Engineer: The target is a late embryogenesis abundant protein, LEA-2 subgroup domain-containing, from Bacteroidota.

Target sequence: MRYLLLCCSILMAAACSVQSPQYKGYSPFTIDKEEAGPVIHTGVLLHNPNPIGVSLRNAELKVTVNSVELGDISLDESVRIKRKQDFMLPVTFRTTYSSLSGAALANLPAILSGSPIPLTVEGELRVRKWLFFHKTFAVDYQDKIDLKDIQL

Starting minibinder: GKEKILREAFLLGIAVAIGDDYLIRYYAKSKRLRRFARYLRRKTRGYSIKERFEIAFRELLDYLQ

Structure prediction before any mutation:
């Protein structure tokens, strides 16, 4: 009985051995004006380290610049990432002029000196492999924004 | 190119919002940018520094369109 439960636990662990997509970077930021406020467009470069393709079903991510929350990212449709491949996930997130102002004030010395600004992207990614298997990954990506990467 | 002009306008907007005349002169290198700086000064007069940044960002997006 004990060894059967151990074997089942090992088999369940092996069946759940999907690795989270790896963060590889971001594409240059563009900022547009929409009726409700400023909208930021960028791409998130992800890598699927798995030997099989996976579908990114959902993402609930919070974007923070040096402790100032800029906005949230959510996916409305699933994205498939081929095995062992990079994928540029197009991302659009809405923010406010108040949030951008707060981020600029908090980072004014770095902006004026041209120093990189800390970026945090944290939240959850929901991944599907095969028809029946889902896994939610908690993610906490750390990067830095260089002002040369802001394109208008 | 267009990207260089837009970056200059962005930094100029920050300079106007903080009210630093040296930085304004430094970034306002063209007649168009000097006109933009004068416009931003007028629109931001009498506001708090946070409000000046909000106005500057909004006007920058209008300037780019």
């Amino acid at each position: 009985m004990r060894y059967l439960l151990l074997c089942c636990s090992i088999l369940m662990a092996a069946a759940c051995s999907v690795q989270s997509p790896q963060y590889k970077g971001y594409s240059p930021f563009t900022i547009d004006k929409e009726e409700a406020g400023p909208v930021i467009h960028t791409g998130v470069l992800l890598h699927n380290p798995n030997p099989i393709g996976v579908s990114l079903r959902n993402a609930e991510l919070k974007v923070t610049v040096n402790s100032v929350e800029l906005g949230d990212i959510s996916l409305d449709e699933s994205v498939r990432i081929k095995r062992k491949q990079d994928f540029m996930l197009p991302v659009t997130f809405r923010t406010t002029y108040s949030s951008l102002s707060g981020a600029a004030l908090a980072n004014l010395p770095a902006i004026l000196s041209g120093s990189p600004i800390p970026l945090t992207v944290e939240g959850e990614l929901r991944v599907r492999k095969w028809l029946f298997f889902h896994k939610t990954f908690a993610v906490d990506y750390q990067d830095k924004i260089d002002l040369k990467d802001i394109q208008l | 190119g267009k990207e260089k002009i837009l970056r200059e306008a962005f930094l100029l907007g920050i300079a106007v919002a903080i009210g630093d005349d040296y930085l304004i002169r430094y970034y306002a290198k063209s007649k168009r940018l000097r006109r933009f700086a004068r416009y931003l000064r007028r629109k931001t007069r009498g506001y708090s520094i946070k409000e000046r940044f909000e106005i500057a960002f909004r006007e920058l997006l209008d300037y780019l369109q």

Analyst: All structures and binding effects here are computed predictions, with no binder made or tested.

Engineer: The first round is Glu3→Asn, in the binder's first helix, where the glutamate only grazes the target's Gln151. What happens?

Analyst: It is far superior by the score and becomes the current lead. The binder repositions, with Asn3 against the target's Phe29 and hydrogen-bonded to the backbone of Ile150. A short, neutral amide probably suits this loop because it can donate a hydrogen bond, which a charged glutamate cannot.

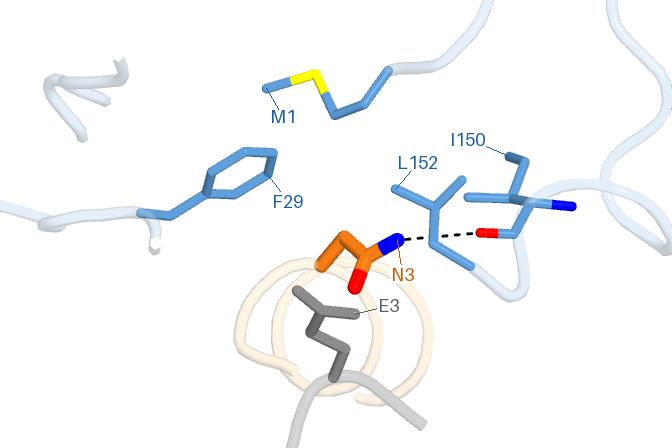
Glu3→Asn near the target's Phe29, Ile150 and Leu152, with the old binder overlaid on the new pose, the old side chain gray, the new orange and target residues blue. These views use one predicted model apiece and draw its polar contacts as dashes; some don't hold up in repeat predictions, and the text doesn't count them.

Engineer: What about Leu61→Ala, in the fourth helix? The leucine rests against the target's Pro38.

Analyst: By the score it is inferior, so leucine stays. Alanine only brushes the target's Tyr97, and the binder's Lys2 and Asn3 leave Phe29. A methyl group seems too small to fill this space.

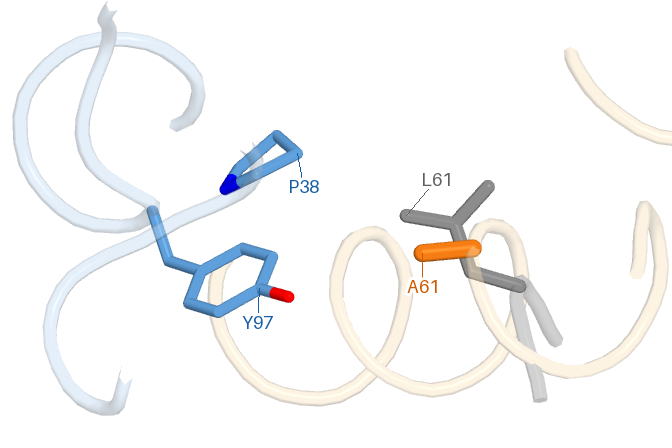
Leu61→Ala beside the target's Pro38 and Tyr97.

Engineer: And Asn3→Ser/Ile14→Tyr? Asn3 meets the target's Phe29 and Ile150, while Ile14, also in the first helix, touches Ala104 and Ile111.

Analyst: That pair is far inferior by the score, and no reliable binding arrangement emerges. Serine may be too short for the backbone bond, or tyrosine too bulky, but their effects cannot be separated.

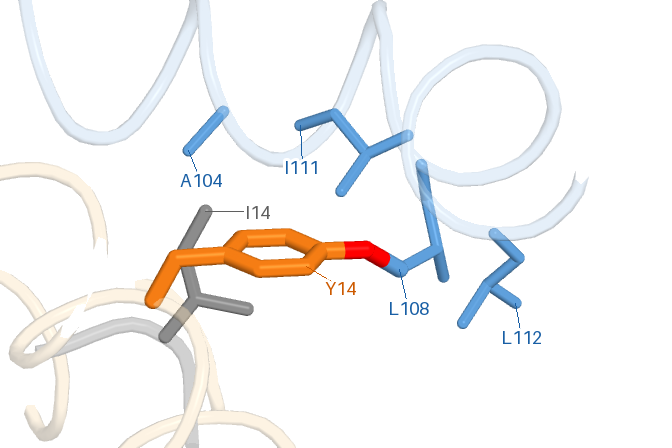
Ile14→Tyr with the target's Ala104, Leu108, Ile111 and Leu112.

Engineer: How does Phe53→Leu/Tyr63→Phe fare? Both are in the fourth helix, with Phe53 against the target's Leu100 and Ser101, and Tyr63 making no lasting contact.

Analyst: The score rates it superior, and both replacements enter the current lead. Leu53 meets the target's Ser101 and Leu105, while Phe63 stays off the interface. The binder's Asn3 leaves Phe29 and bonds to the backbone of the target's Leu152, which the binder's Leu6 now touches. A smaller hydrophobic group at 53 may seat the helix better, though neither replacement can take sole credit.

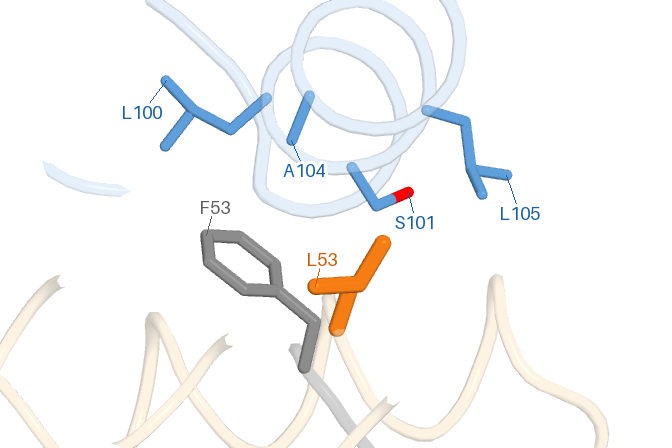
Phe53→Leu with the target's Leu100, Ser101, Ala104 and Leu105.

Engineer: Next is Asn3→Leu/Phe57→His. Asn3 touches the target's Gln151 and bonds to Leu152, and Phe57, in the fourth helix, covers Tyr97, Leu100, Ser101 and Ala104.

Analyst: The result is far inferior by the score, with the binder's placement left uncertain. Leucine's side chain cannot hydrogen-bond, and histidine brings polarity to a mostly hydrophobic patch. Either could be responsible.

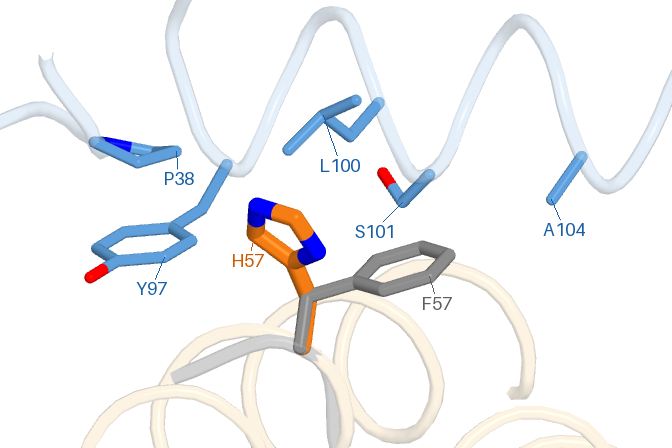
Phe57→His overlaid on the earlier design's pose, near the target's Tyr97, Leu100, Ser101 and Ala104.

Engineer: What of Lys50→Asn? This fourth-helix lysine hydrogen-bonds to the target's Ser98 and Ser101 and leans on Leu105.

Analyst: The score is about level, and lysine is kept. Residue 50 now bonds to the target's Ser101 through a backbone hydrogen bond, and the binder's Ile49 picks up Leu105. These may offset the losses, so lysine appears dispensable.

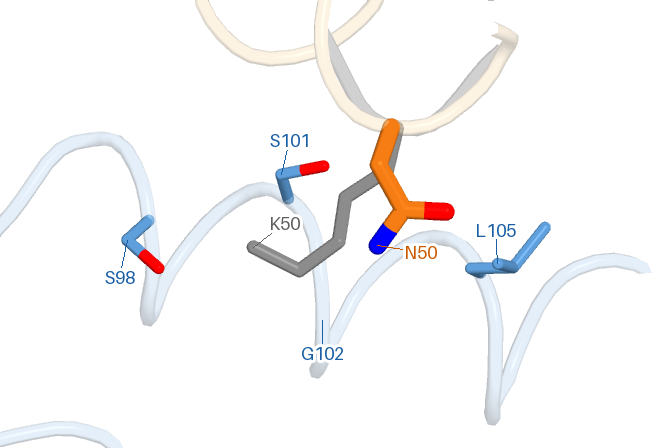
Lys50→Asn beside the target's Ser98, Ser101 and Leu105.

Engineer: One turn along, Glu54 lies against the target's Tyr97 and Ser98. What does Glu54→Lys do?

Analyst: It makes the design far inferior by the score, and the prediction yields no trustworthy complex. Charge reversal may be to blame, but the glutamate has no salt bridge to the target, so the contacts leave the cause unclear.

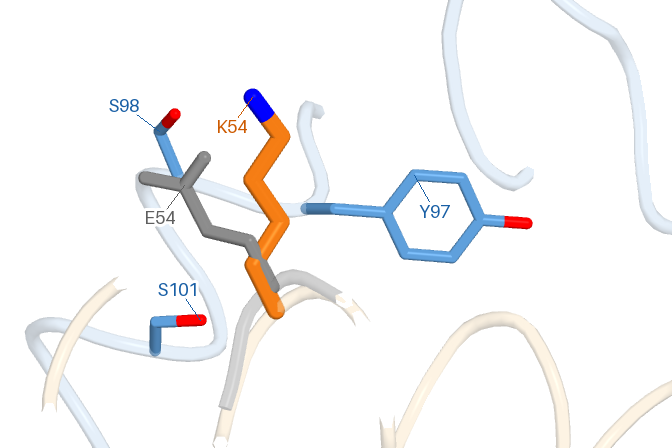
Glu54→Lys near the target's Tyr97, Ser98 and Ser101.

Engineer: Consider Leu6→Asn/Leu64→Ile. Leu6, in the first helix, touches the target's Leu152, while Leu64, at the end of the fourth, has no persistent partner.

Analyst: This combination is superior by the score and takes over as the current lead. Asn6 keeps touching Leu152 and adds a hydrogen bond to its backbone, while Ile64 settles against the same residue. Polar and hydrophobic contacts together plausibly secure the end of the target chain, though each replacement's share is unknown.

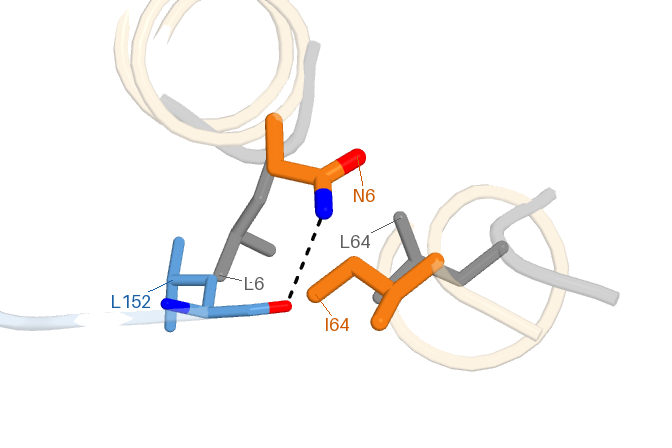
Leu6→Asn/Leu64→Ile around the target's Leu152.

Engineer: And Tyr39→Lys/Leu61→Phe? Tyr39, in the third helix, is off the interface, and Leu61 now sits among the target's Lys33, Pro38 and Tyr97.

Analyst: By the score, that is far inferior. Lys39 finds no partner, and Phe61 meets the target's Pro38 and Leu100. The binder's Asn6 loses Leu152 and its Ile18 loses Leu108. The ring may be displacing the binder, but this round alone cannot establish that.

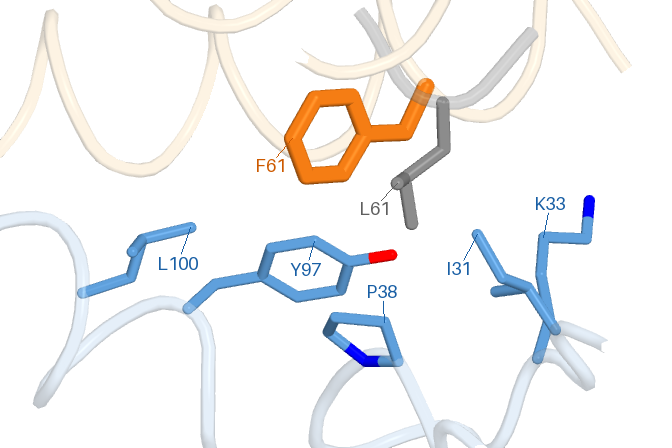
Leu61→Phe among the target's Lys33, Pro38, Tyr97 and Leu100.

Engineer: Does Ile5→Tyr matter? This first-helix isoleucine makes no regular contact with the target.

Analyst: The score hardly moves, and the current lead stands. Tyrosine makes no regular contact either, so its ring presumably has nothing to contribute.

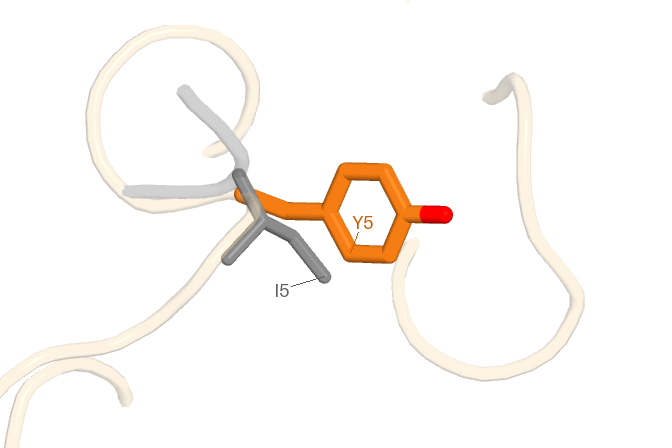
Ile5→Tyr, with no target residue close enough to draw.

Engineer: How about Glu8→Arg/Tyr22→Arg, in the first and second helices? Neither original residue engages the target.

Analyst: It roughly ties on the score and is not carried forward. Neither arginine finds a partner, and the binder's Ile14 slips off the target's Ile111. Added positive charge appears tolerated at these positions.

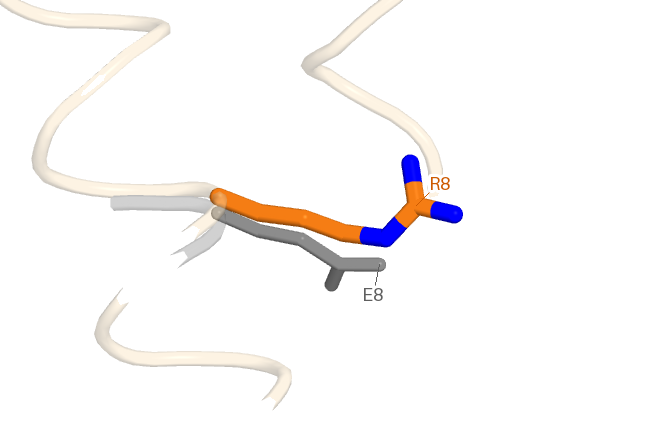
Glu8→Arg, with no target residue in range.

Engineer: Take Asn3→Met/Phe10→His. Asn3 still meets the target's Gln151 and Leu152, and Phe10, in the first helix, rests on Ile111.

Analyst: The pair comes out far inferior by the score. Met3 has no stable contact, His10 only skims the target's Leu147, and the binder's Phe57 loses Tyr97. Giving up both a hydrogen bond and a hydrophobic contact is the likely cost, in unknown proportions.

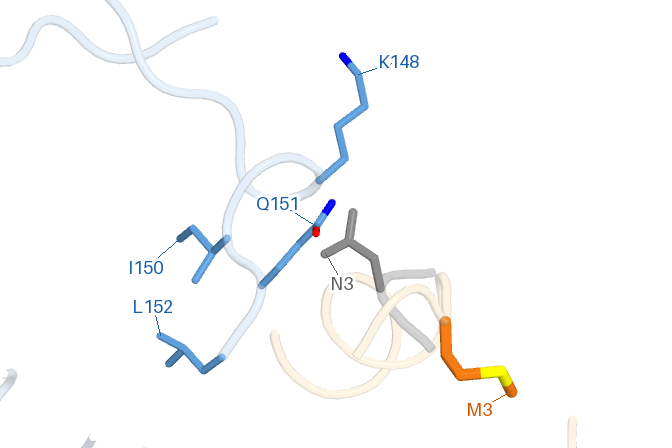
Asn3→Met near the target's Ile150, Gln151 and Leu152.

Engineer: What about Leu61→Phe alone, where leucine touches the target's Lys33, Pro38 and Tyr97?

Analyst: It is far inferior by the score, so this replacement suffices for a drop like the earlier pair's. The ring makes only glancing contact with the target's Tyr97 and Leu100. The binder's Asn6 loses its bond to Leu152, and its Ile18 and Leu23 leave Leu108 and Leu112. With alanine also inferior, the site appears to want a medium-sized side chain.

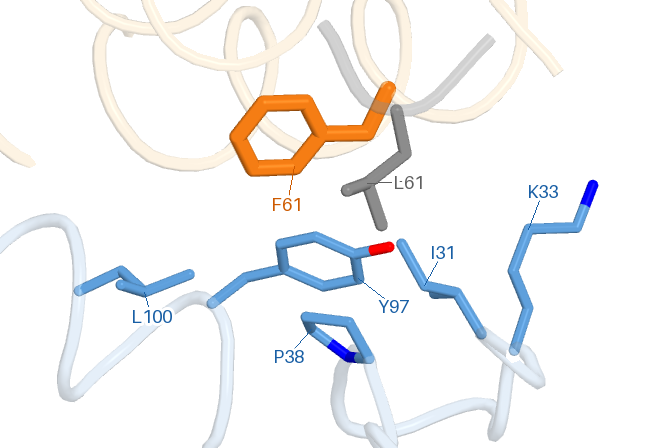
Leu61→Phe with the target's Lys33, Pro38, Tyr97 and Leu100.

Engineer: And Tyr26→Lys, at a second-helix position of the binder that lacks a consistent target partner?

Analyst: The score is essentially unchanged, so tyrosine remains. Lysine also stays clear of the target, which probably explains the indifference.

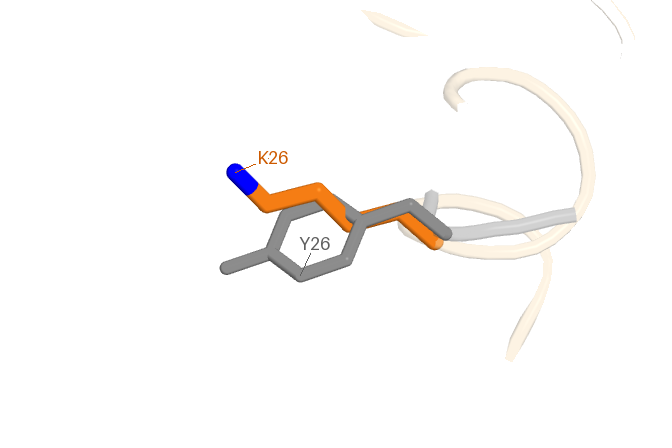
Tyr26→Lys, with no target residue nearby to show.

Engineer: Now Asn3→Met/Leu11→Pro. Asn3 has its contacts with the target's Gln151 and Leu152, while Leu11, midway along the first helix, just brushes Ile111.

Analyst: The score ranks this far inferior. The binder moves, leaving Met3 faintly touching the target's Ile31 and Asp32, and Pro11 grazing Leu147. Proline tends to disrupt helices and may distort the one carrying both asparagines, but the methionine could contribute too.

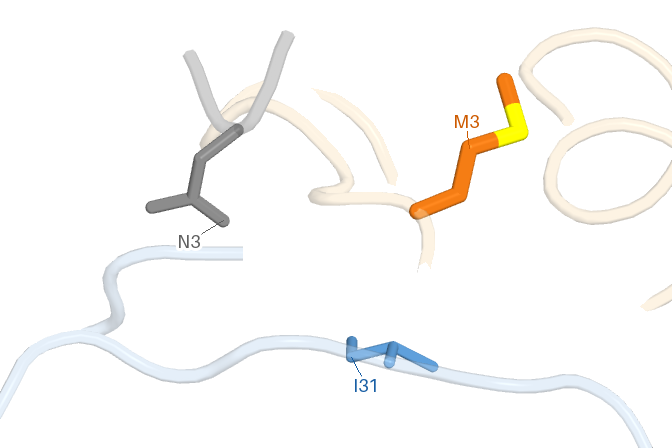
Asn3→Met near the target's Ile31, with the old binder overlaid on the new pose.

Engineer: What comes of Ile14→Phe? The isoleucine lies against the target's Ile111.

Analyst: It is inferior by the score. Phe14 reaches the target's Ala104 and Leu108 as well as Ile111, but the binder's Phe10 moves off Ile111 toward Leu147 and Leu152. The larger ring may crowd its neighbor, so broader contact need not mean a better fit. The earlier pair containing Tyr14 is consistent with that.

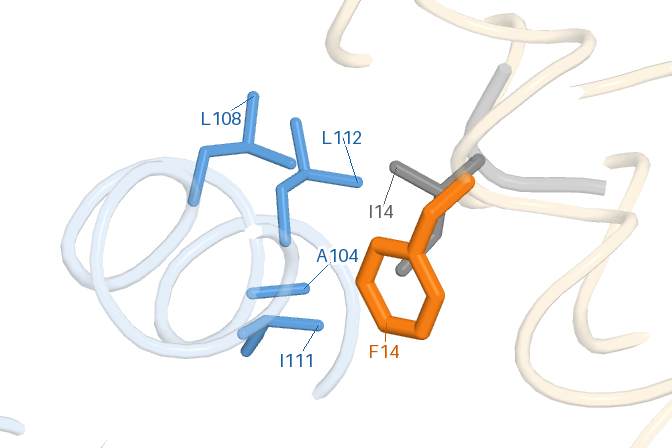
Ile14→Phe against the target's Ala104, Leu108 and Ile111.

Engineer: How does Phe57→Tyr/Arg58→Ala compare? Phe57 spans the target's Tyr97, Leu100, Ser101 and Ala104, and Arg58 also leans on Tyr97.

Analyst: The design is far inferior by the score, with no dependable placement on the target. The added hydroxyl may be hard to bury, and alanine removes a long side chain from beside Tyr97. This round cannot tell those explanations apart.

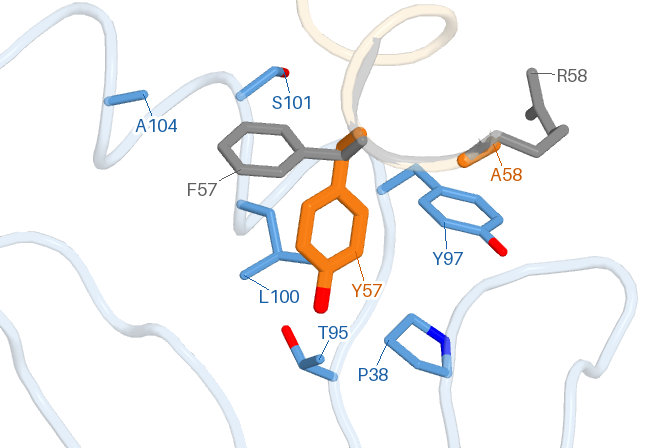
Phe57→Tyr/Arg58→Ala overlaid on the earlier design's pose, near the target's Tyr97, Leu100, Ser101 and Ala104.

Engineer: And Asn3→Met/Glu54→Thr? Asn3 meets the target's Gln151 and Leu152, and Glu54 meets Tyr97 and Ser98.

Analyst: By the score it is inferior. Met3 touches Gln151 but lacks the bond to Leu152. Thr54 keeps Tyr97 and hydrogen-bonds to the target's Ser101, while the binder's Phe57 loses Tyr97. The new bond apparently does not repay the losses. This drop is milder than in the other Met3 pairs, suggesting that His10 and Pro11 carry costs of their own.

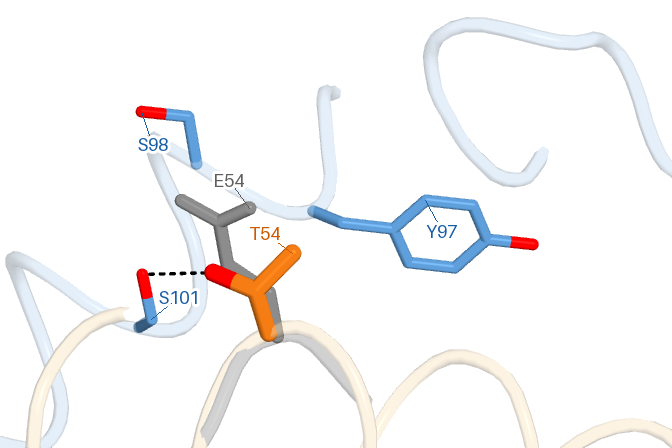
Glu54→Thr beside the target's Tyr97, Ser98 and Ser101.

Engineer: What does Tyr39→Lys do alone, with the tyrosine lying off the interface?

Analyst: The score is about even, and the current lead is retained. Lys39 also stays off the target, although the binder's Ile14 loses Ile111. This supports Phe61 as the cause of their joint drop.

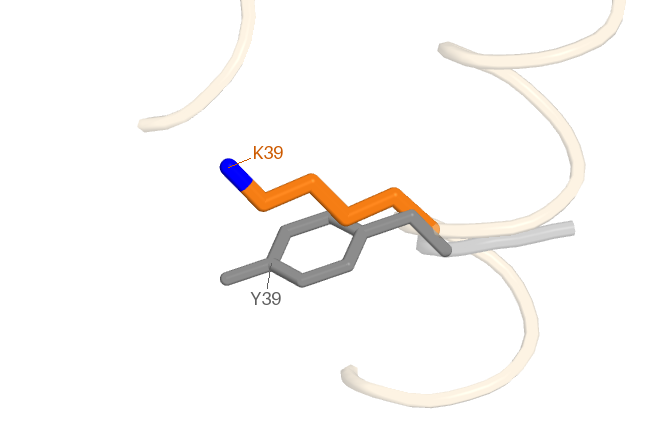
Tyr39→Lys, with no target residue near enough to appear.

Engineer: Which design is best overall?

Analyst: The one carrying Glu3→Asn/Leu6→Asn/Phe53→Leu/Tyr63→Phe/Leu64→Ile. It is far superior to the start by the score, and its interface is predicted with confidence.

Its sequence: GKNKINREAFLLGIAVAIGDDYLIRYYAKSKRLRRFARYLRRKTRGYSIKERLEIAFRELLDFIQ

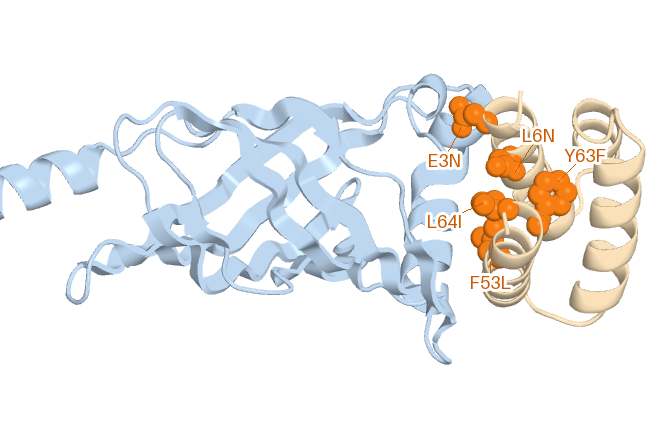
The whole final complex, with the target pale blue, the binder pale orange and side chains that differ from the start as orange spheres.

Engineer: So what does this target want from a binder?

Analyst: The predictions favor short, neutral amides at binder positions 3 and 6, bonding to the backbone of the target's Leu152, with Ile64 alongside. Asn3 has the clearest support, since it brings a large gain by itself.

They also favor hydrophobic cover for the target's helical surface. The binder's Phe10 and Ile14 meet Ile111, its Ile18 meets Leu108, and its Leu23 meets Leu112. Along the binder's fourth helix, Leu53 sits by the target's Ser101 and Leu105, Phe57 spans the patch from Tyr97 to Ala104, and the medium-sized Leu61 fits among Lys33, Pro38 and Tyr97. Polar residues line that helix, with Glu54 and Arg58 against the target's Tyr97 and Asp62 forming a salt bridge to Lys33. Binder position 50 accepts lysine or asparagine, and the replacements tried at 5, 8, 22, 26 and 39 make little difference.

The predictions most clearly disfavor lysine at 54, alanine or phenylalanine at 61, and phenylalanine at 14. On the less certain evidence of paired replacements, they also argue against giving up Asn3, putting polar rings at 10, 14 or 57, and placing proline in the middle of the first helix.